# Nanobody substitutions against a Pseudonocardia DUF4333 protein

This site on a DUF4333 domain-containing protein from Pseudonocardia poses a mixed chemical problem. A strand offers backbone groups for hydrogen bonding, a neighbouring helix presents glutamine amides, and apolar side chains lie between the two, with aspartates nearby. The structures and binding effects described here are model predictions, and experiments might show otherwise.

Target sequence: MTTSHPRLRAALLLAGAAGLTLLTACGTSAPADAVEQQIVSQLGAATADCPDDLDGTVGAVLTCSATDATGSFDVTVTVTSLTGSDIAFDMERVS

Starting nanobody: QVQLVESGGGLVQAGGSLRLSCAASGFTFSVWRMEWYRQAPGKEREGVALAEPNGHGTRYADSVKGRFTISRDNAKNTVYLQMNSLKPEDTAVYYCNVWVTPAPGRLSGYWGQGTQVTVSA

Predicted structure:
């Protein structure tokens, strides 16, 4: 049974369209404040400041600044996987 | 368990106004950014407006600045989109969105089912 099922065309459009939309304007990005909360809770920082939202693309990198009792440091945030709307990322203290 | 339910869409003449609502549950509403997106037929989903938590501000797409206003009511766990001076180009399904942190190193995005806005000439 062969059909020009709207679902197939919609799926192709969504996949290509989603990628194009992410490239054109802001795309779909996770909020900077959600990443900052993770830096504070997971790295024991007193404060964290990410200059941008986290791009929902595997391999995207965001560098944030953070502070603790010893001073200021940078945190590199790297997206490691994307499954549907779930983003996994690593946080690494730099310097 | 996170739920976002949009309402308030409908058919309106160009130049008219509508107010959309997004009722939220299943997460701590007051601490997360809330966003409105829209998707017109055959087009990509695009950001429309966002409201940062705790009074930290709002941002708008250039195409809606001065016409649309996002607001939130933490007591009602609801985000609103007031749409004034509507144009046929605003015709779309409007979605609200939130990202939360379900676990260390994880961010999860949630979307409502959408509400249709149709602006006739």
């Amino acid at each position: 049974m062969t059909t020009s099922h709207p679902r197939l065309r919609a799926a192709l459009l969504l996949a290509g369209a989603a990628g194009l939309t992410l490239l054109t304007a802001c795309g779909t990005s996770a909020p900077a404040d959600a990443v900052e909360q993770q830096i504070v809770s997971q790295l024991g920082a007193a404060t964290a400041d990410c200059p941008d939202d986290l791009d929902g693309t595997v391999g995207a990198v965001l560098t944030c600044s953070a502070t603790d009792a010893t001073g200021s440091f940078d945190v590199t945030v790297t997206v490691t996987s994307l499954t549907g709307s779930d983003i996994a990322f690593d946080m690494e203290r730099v310097s | 368990q996170v739920q976002l339910v949009e309402s308030g869409g409908g058919l309106v003449q160009a130049g008219g106004s509508l107010r959309l609502s997004c009722a939220a549950s299943g997460f701590t509403f007051s601490v997360w950014r809330m966003e409105w997106y829209r998707q017109a037929p055959g087009k990509e989903r695009e950001g429309v407006a966002l409201a940062e938590p705790n009074g930290h501000g709002t941002r708008y797409a250039d195409s809606v600045k001065g016409r649309f206003t996002i607001s939130r009511d933490n007591a009602k766990n609801t985000v609103y989109l007031q749409m004034n001076s509507l144009k046929p180009e605003d015709t779309a399904v409007y979605y609200c969105n939130v990202w939360v942190t379900p676990a260390p190193g994880r961010l999860s995005g949630y979307w409502g089912q959408g509400t249709q806005v149709t602006v006739s000439a």

Numbering is sequential along each chain and follows no antibody scheme. Residues belong to the nanobody unless marked as the target's.

At the start, CDR3 runs along the strand: Gly105, Leu107 and Gly109 pair backbone to backbone with target Phe89, Ile87 and Ser85. Trp99 lies against the loop before the helix, Trp32 rests on the helix itself, and Arg33 forms a salt bridge with target Asp53. Each mutant is made from, and compared with, the incumbent, the best design so far.

## Thr101 to Ala, Arg106 to Lys and Leu107 to Tyr

These CDR3 substitutions are predicted to weaken binding greatly. In the incumbent, Thr101 touches target Ala34 and Gln38, Arg106 lies against target Ala88, and Leu107 nestles among target Ala30, Ala34 and Phe89. The mutant cannot be placed reliably, and no single substitution can be blamed.

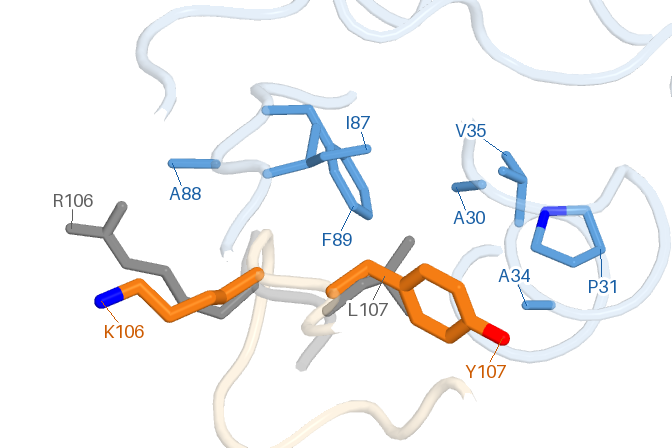
Leu107 to Tyr and Arg106 to Lys, with old side chains gray, new ones orange, and target residues including Ala34, Ala88 and Phe89 blue. Each close-up shows one of several predicted models, with close polar atoms joined by dashes; the text counts only contacts that most of the models share.

## Pro53 to Lys, Trp99 to Ile and Leu107 to Trp

This combination underperforms badly in silico. Pro53 only grazes target Asp33, whereas Trp99 spreads across target Thr28, Ala30, Pro31, Ser85 and Ile87. Shrinking that broad ring or enlarging Leu107 could spoil the fit, but no dependable complex emerges to show how.

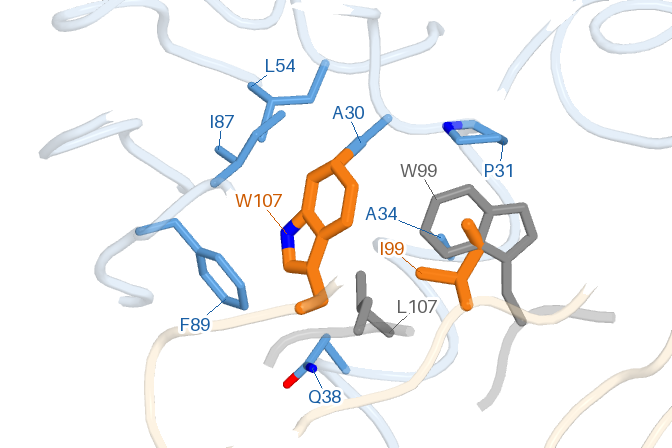
Leu107 to Trp and Trp99 to Ile, near target Ala30, Pro31, Ile87 and Phe89.

## Ser108 to Gly

Predicted affinity decreases sharply with glycine here. The serine hydrogen-bonds to target Asp86, and without it the binding mode is uncertain. Glycine removes the hydroxyl and may also loosen a segment that pairs with the target strand.

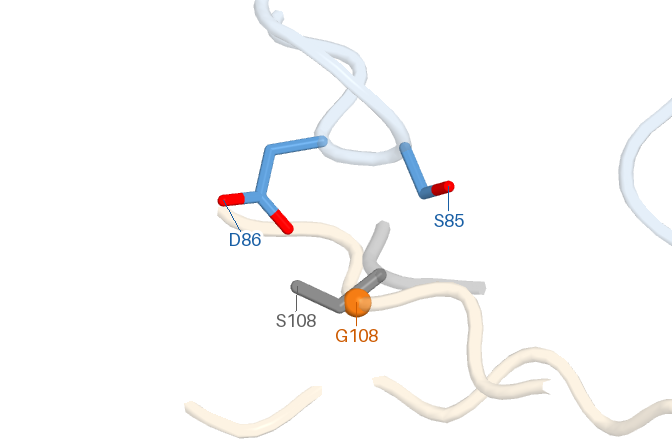
Ser108 to Gly, overlaid on the earlier pose beside target Ser85 and Asp86.

## Leu107 to Phe

Phenylalanine is expected to reduce affinity greatly. Leucine occupies the apolar space between the target's helix and strand, while the mutant finds no convincing placement. Hydrophobicity alone seems insufficient, perhaps because a rigid ring fits this space poorly.

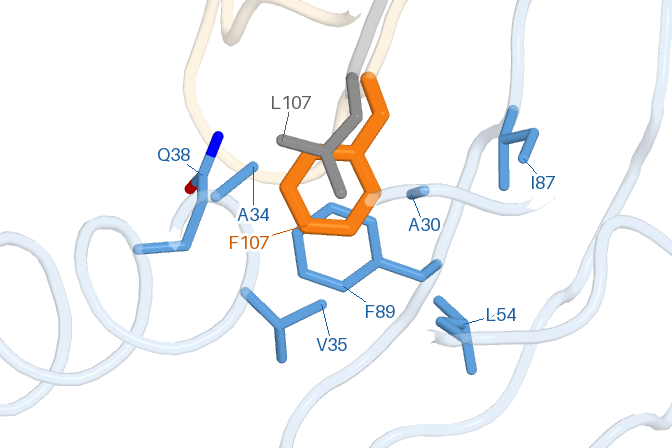
Leu107 to Phe among target Ala30, Ala34, Val35, Ile87 and Phe89.

## Leu107 to Pro

With proline, the modelled interaction gets much weaker, and its geometry is unresolved. Proline lacks both leucine's reach and its backbone NH, so it probably compromises the apolar packing and the pairing with target Ile87.

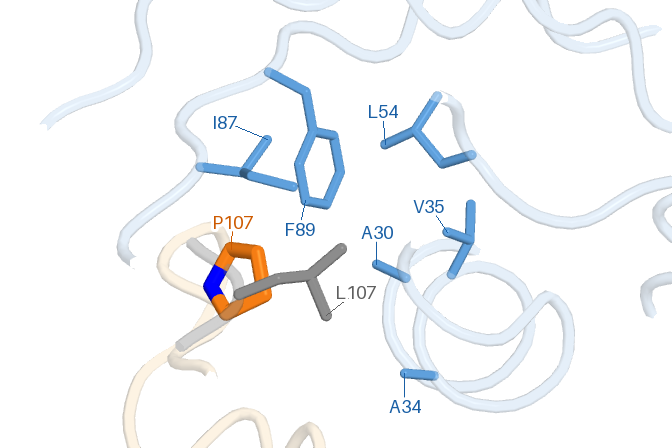
Leu107 to Pro, superimposed on the earlier pose near target Ala34, Ile87 and Phe89.

## Thr101 to Ser

This mutant far outperforms the starting design in silico and becomes the incumbent. Threonine rests against target Ala34 and Gln38, whereas serine hydrogen-bonds to that glutamine. The nanobody shifts, and the backbones of Ala103 and Arg106 give up their bonds to target Gln38. Removing the methyl group may let the hydroxyl and the loop settle more comfortably against the helix.

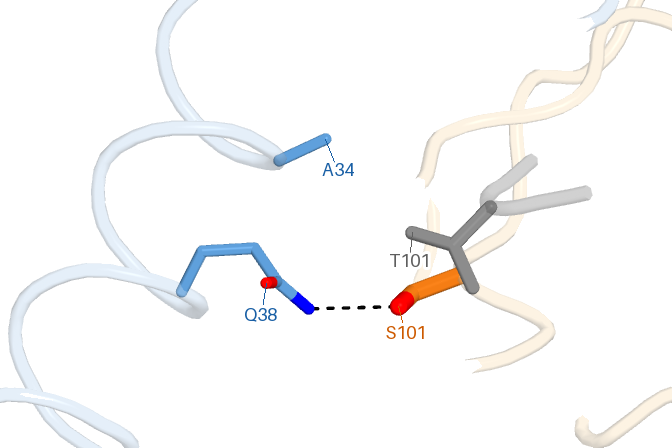
Thr101 to Ser beside target Ala34 and Gln38.

## Pro53 to Tyr

This CDR2 substitution is predicted to weaken binding and is dropped. Tyrosine lies against target Asp33, which proline hardly reaches. The added contact does not explain the decline, though losing proline's restraint on the loop might.

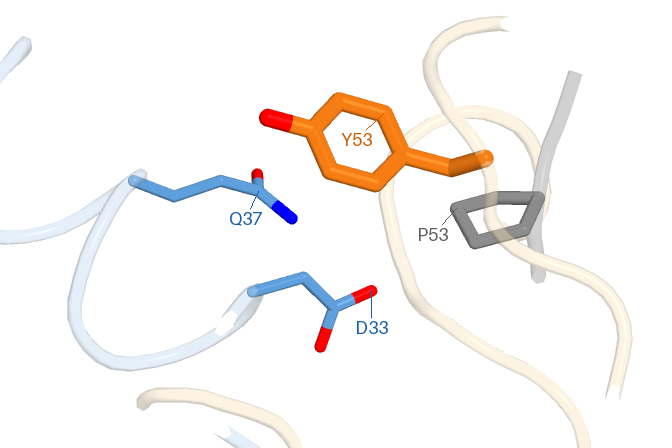
Pro53 to Tyr near target Asp33 and Gln37.

## Gly105 to Ser and Gly109 to Tyr

Predicted affinity increases, and both substitutions are kept. Ser105 retains glycine's backbone bonds to target Gln38 and Phe89. Tyr109 still pairs with target Ser85, adds further hydrogen bonding to it, and sets its ring against target Ala25, Thr28 and Ser85.

As the nanobody repositions, Trp99 gains a hydrogen bond to target Thr28 but leaves target Ser85. Leu107 trades packing against target Ala30 for target Ile87, and Trp32 parts from target Gln37. The new ring is a plausible contributor, but this mutant does not isolate it.

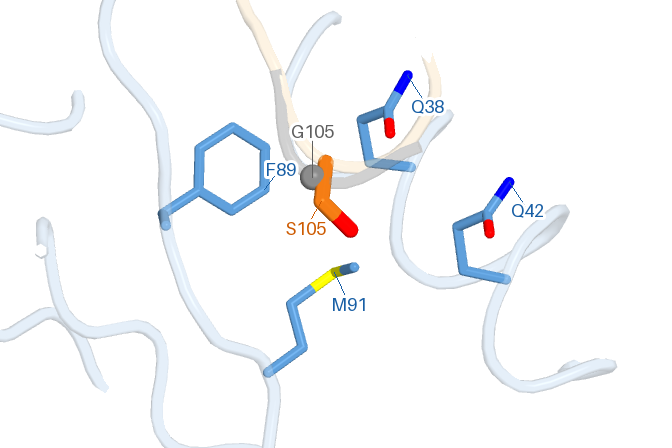
Gly105 to Ser with target Gln38, Gln42, Phe89 and Met91.

## Glu52 to Ile and Ser105 to Arg

The pair underperforms the incumbent in silico. Ile52 removes a negative charge near target Asp33 but makes no lasting contact. Arg105 keeps the backbone bonds, leans on target Phe89 and Met91, and hydrogen-bonds to the latter's backbone.

The complex also rearranges: Arg33 switches its salt bridge from target Asp53 to target Asp33, and Trp99 loses hydrogen bonds to target Thr28 and Ser29. Those losses may outweigh the local gains.

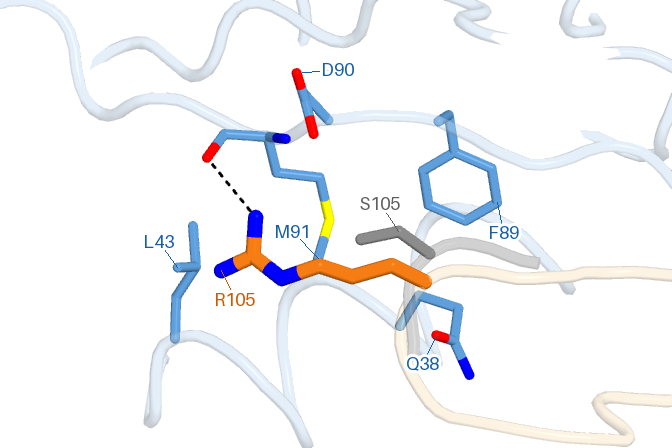
Ser105 to Arg near target Gln38, Phe89 and Met91, with the old binder laid onto the new pose.

## Leu107 to Thr

Threonine is expected to reduce affinity severely. The incumbent's leucine contacts target Ala34, Ile87 and Phe89, and the mutant has no trustworthy bound arrangement. A shorter, polar side chain probably leaves this apolar space poorly filled.

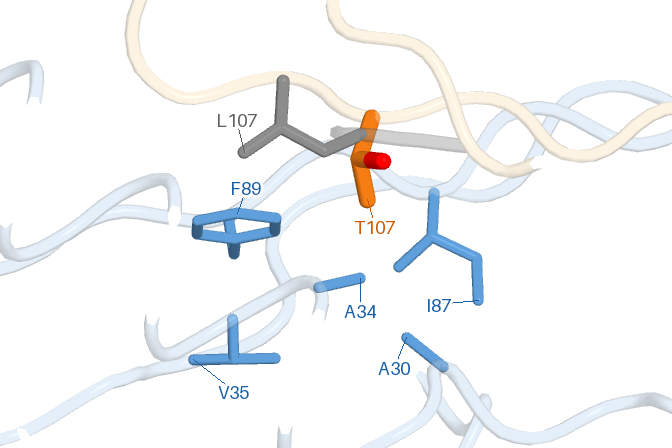
Leu107 to Thr among target Ala34, Val35, Ile87 and Phe89.

## Arg106 to His

The modelled interaction gets stronger with histidine, which is carried forward. In the incumbent, Arg106 lies across target Asp86 and Ala88 and forms a salt bridge with the aspartate. Histidine touches both and replaces the bridge with a hydrogen bond, while Leu107 loses its packing against target Ile87. A compact polar ring may suit this strand better than a long, flexible cation.

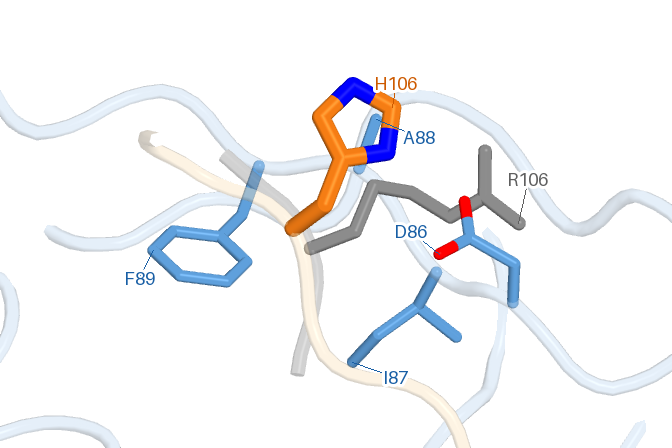
Arg106 to His alongside target Asp86, Ile87, Ala88 and Phe89.

## His106 to Ser and Leu107 to Tyr

Together these are predicted to weaken binding drastically. They replace both the ring over target Asp86 and the leucine against target Ala34 and Phe89. The new contacts cannot be read with confidence, although earlier mutants make position 107 the likelier cause.

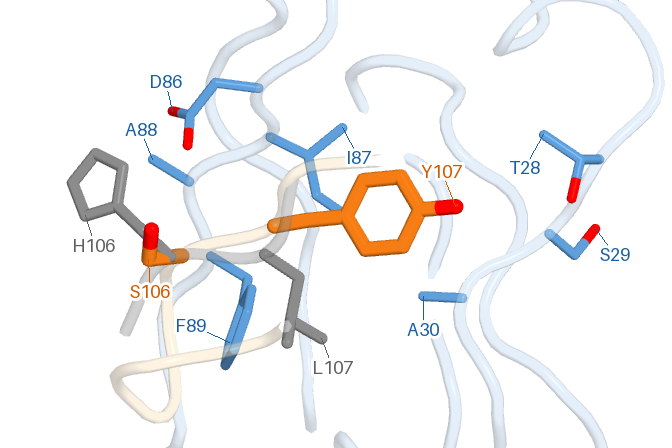
His106 to Ser and Leu107 to Tyr, overlaid on the earlier pose near target Ala30, Asp86 and Phe89.

## Ser105 to Gly

Restoring glycine leaves predicted affinity essentially unchanged, and Ser105 stays. Either residue bonds through its backbone to target Gln38 and Phe89. The serine side chain appears dispensable, which suggests that Tyr109 supplies the gain seen when the two enter together.

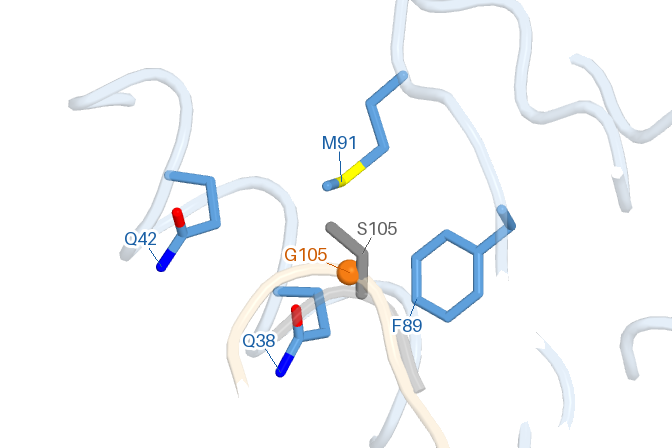
Ser105 to Gly with target Gln38, Gln42, Phe89 and Met91.

## Leu107 to Tyr

On its own, tyrosine underperforms by a wide margin in silico. Leucine's fit against target Ala34 and Phe89 gives way to an ill-defined complex, plausibly because the ring is too bulky. This substitution could by itself account for the declines in both combinations containing it.

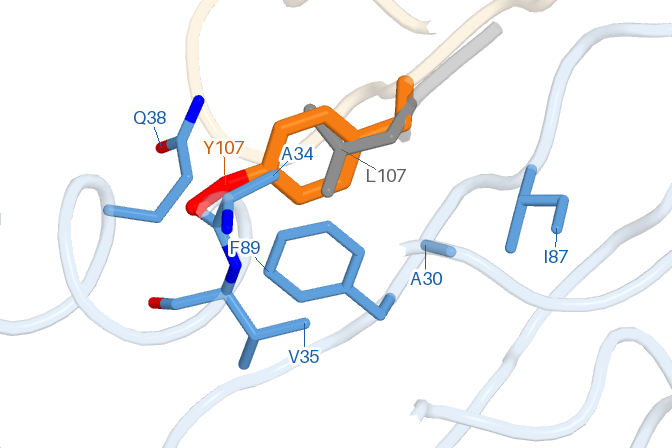
Leu107 to Tyr among target Ala30, Ala34, Gln38 and Phe89.

## Ser105 to Glu

The modelled interaction is about as strong with glutamate, so the incumbent stands. The backbone bonds persist, and Glu105 touches target Met91 while approaching the like-charged target Asp90. Leu107 also regains packing with target Ile87. These effects may cancel, or may simply be small.

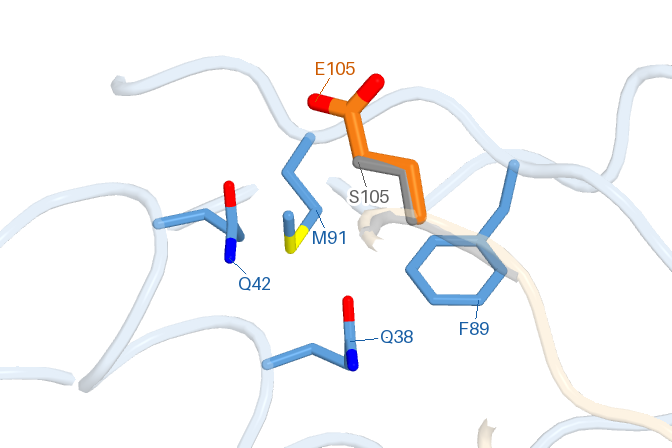
Ser105 to Glu near target Gln38, Phe89 and Met91.

## Gly47 to Ile, Glu52 to Asp and Pro102 to Arg

This combination is expected to enhance affinity and becomes the incumbent. Framework position 47 has no stable target contact before or after. Asp52 remains near target Asp33, and Arg102 makes no persistent contact where proline brushes target Asp86. Elsewhere, Leu107 now reaches target Val35. The effect may be indirect, since the substituted residues' own contacts do not explain it, and none can be credited alone.

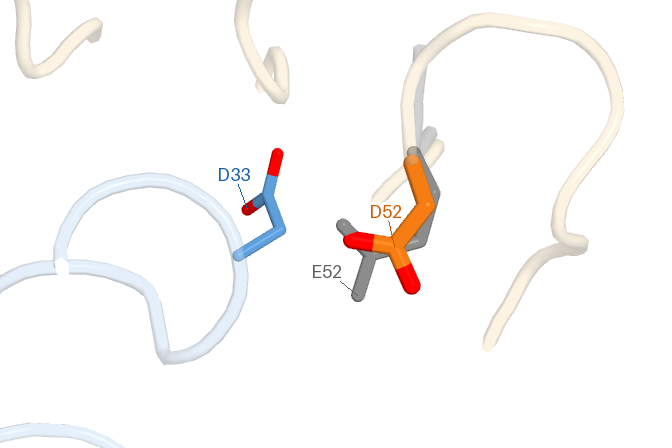
Glu52 to Asp beside target Asp33.

## Pro53 to Tyr alongside Asp52

Predicted affinity again decreases with tyrosine. Pro53 now rests against target Asp33; tyrosine keeps that contact and adds a hydrogen bond to target Gln37, while Trp99 loses touch with target Ala25. In both backgrounds, proline's hold on loop shape may matter more than extra contact.

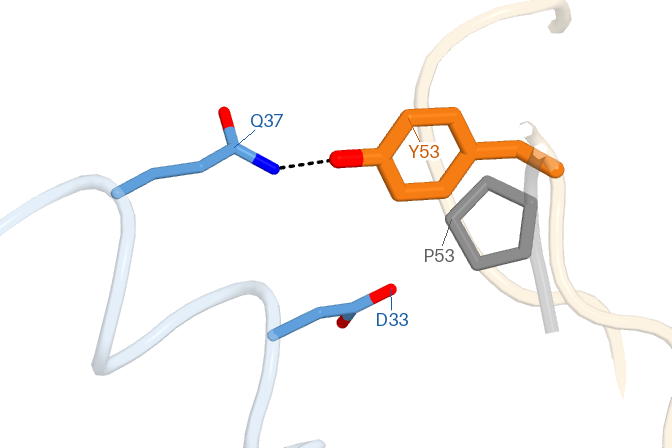
Pro53 to Tyr with target Asp33 and Gln37.

## The resulting design

The best design carries Gly47 to Ile, Glu52 to Asp, Thr101 to Ser, Pro102 to Arg, Gly105 to Ser, Arg106 to His and Gly109 to Tyr. It far outperforms the start in silico, and its interface is confidently modelled.

Final sequence: QVQLVESGGGLVQAGGSLRLSCAASGFTFSVWRMEWYRQAPGKEREIVALADPNGHGTRYADSVKGRFTISRDNAKNTVYLQMNSLKPEDTAVYYCNVWVSRAPSHLSYYWGQGTQVTVSA

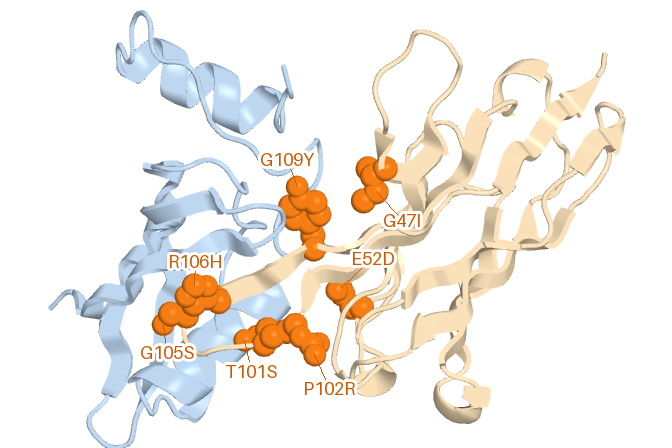
The whole final complex, with the target pale blue, the nanobody pale orange and side chains that differ from the start as orange spheres.

## What this target wants

The predictions favor a CDR3 that pairs with the target strand through the backbones of positions 105, 107 and 109, with leucine at 107 seated against target Ala34, Val35 and Phe89. Around it they favor compact hydrogen-bonding side chains: Ser101 for target Gln38, and His106 and Ser108 for target Asp86. Large rings appear to suit positions 99 and 109, where tryptophan and tyrosine cover the loop around target Thr28. Position 105 accepts glycine, serine or glutamate, and the salt bridge from Arg33 to target Asp53 may be worth preserving.

The predictions argue against aromatic residues, proline or threonine at 107, glycine at 108 and tyrosine at 53. Extra contacts at the margins do not necessarily raise predicted affinity, particularly when Trp99 loses some of its own.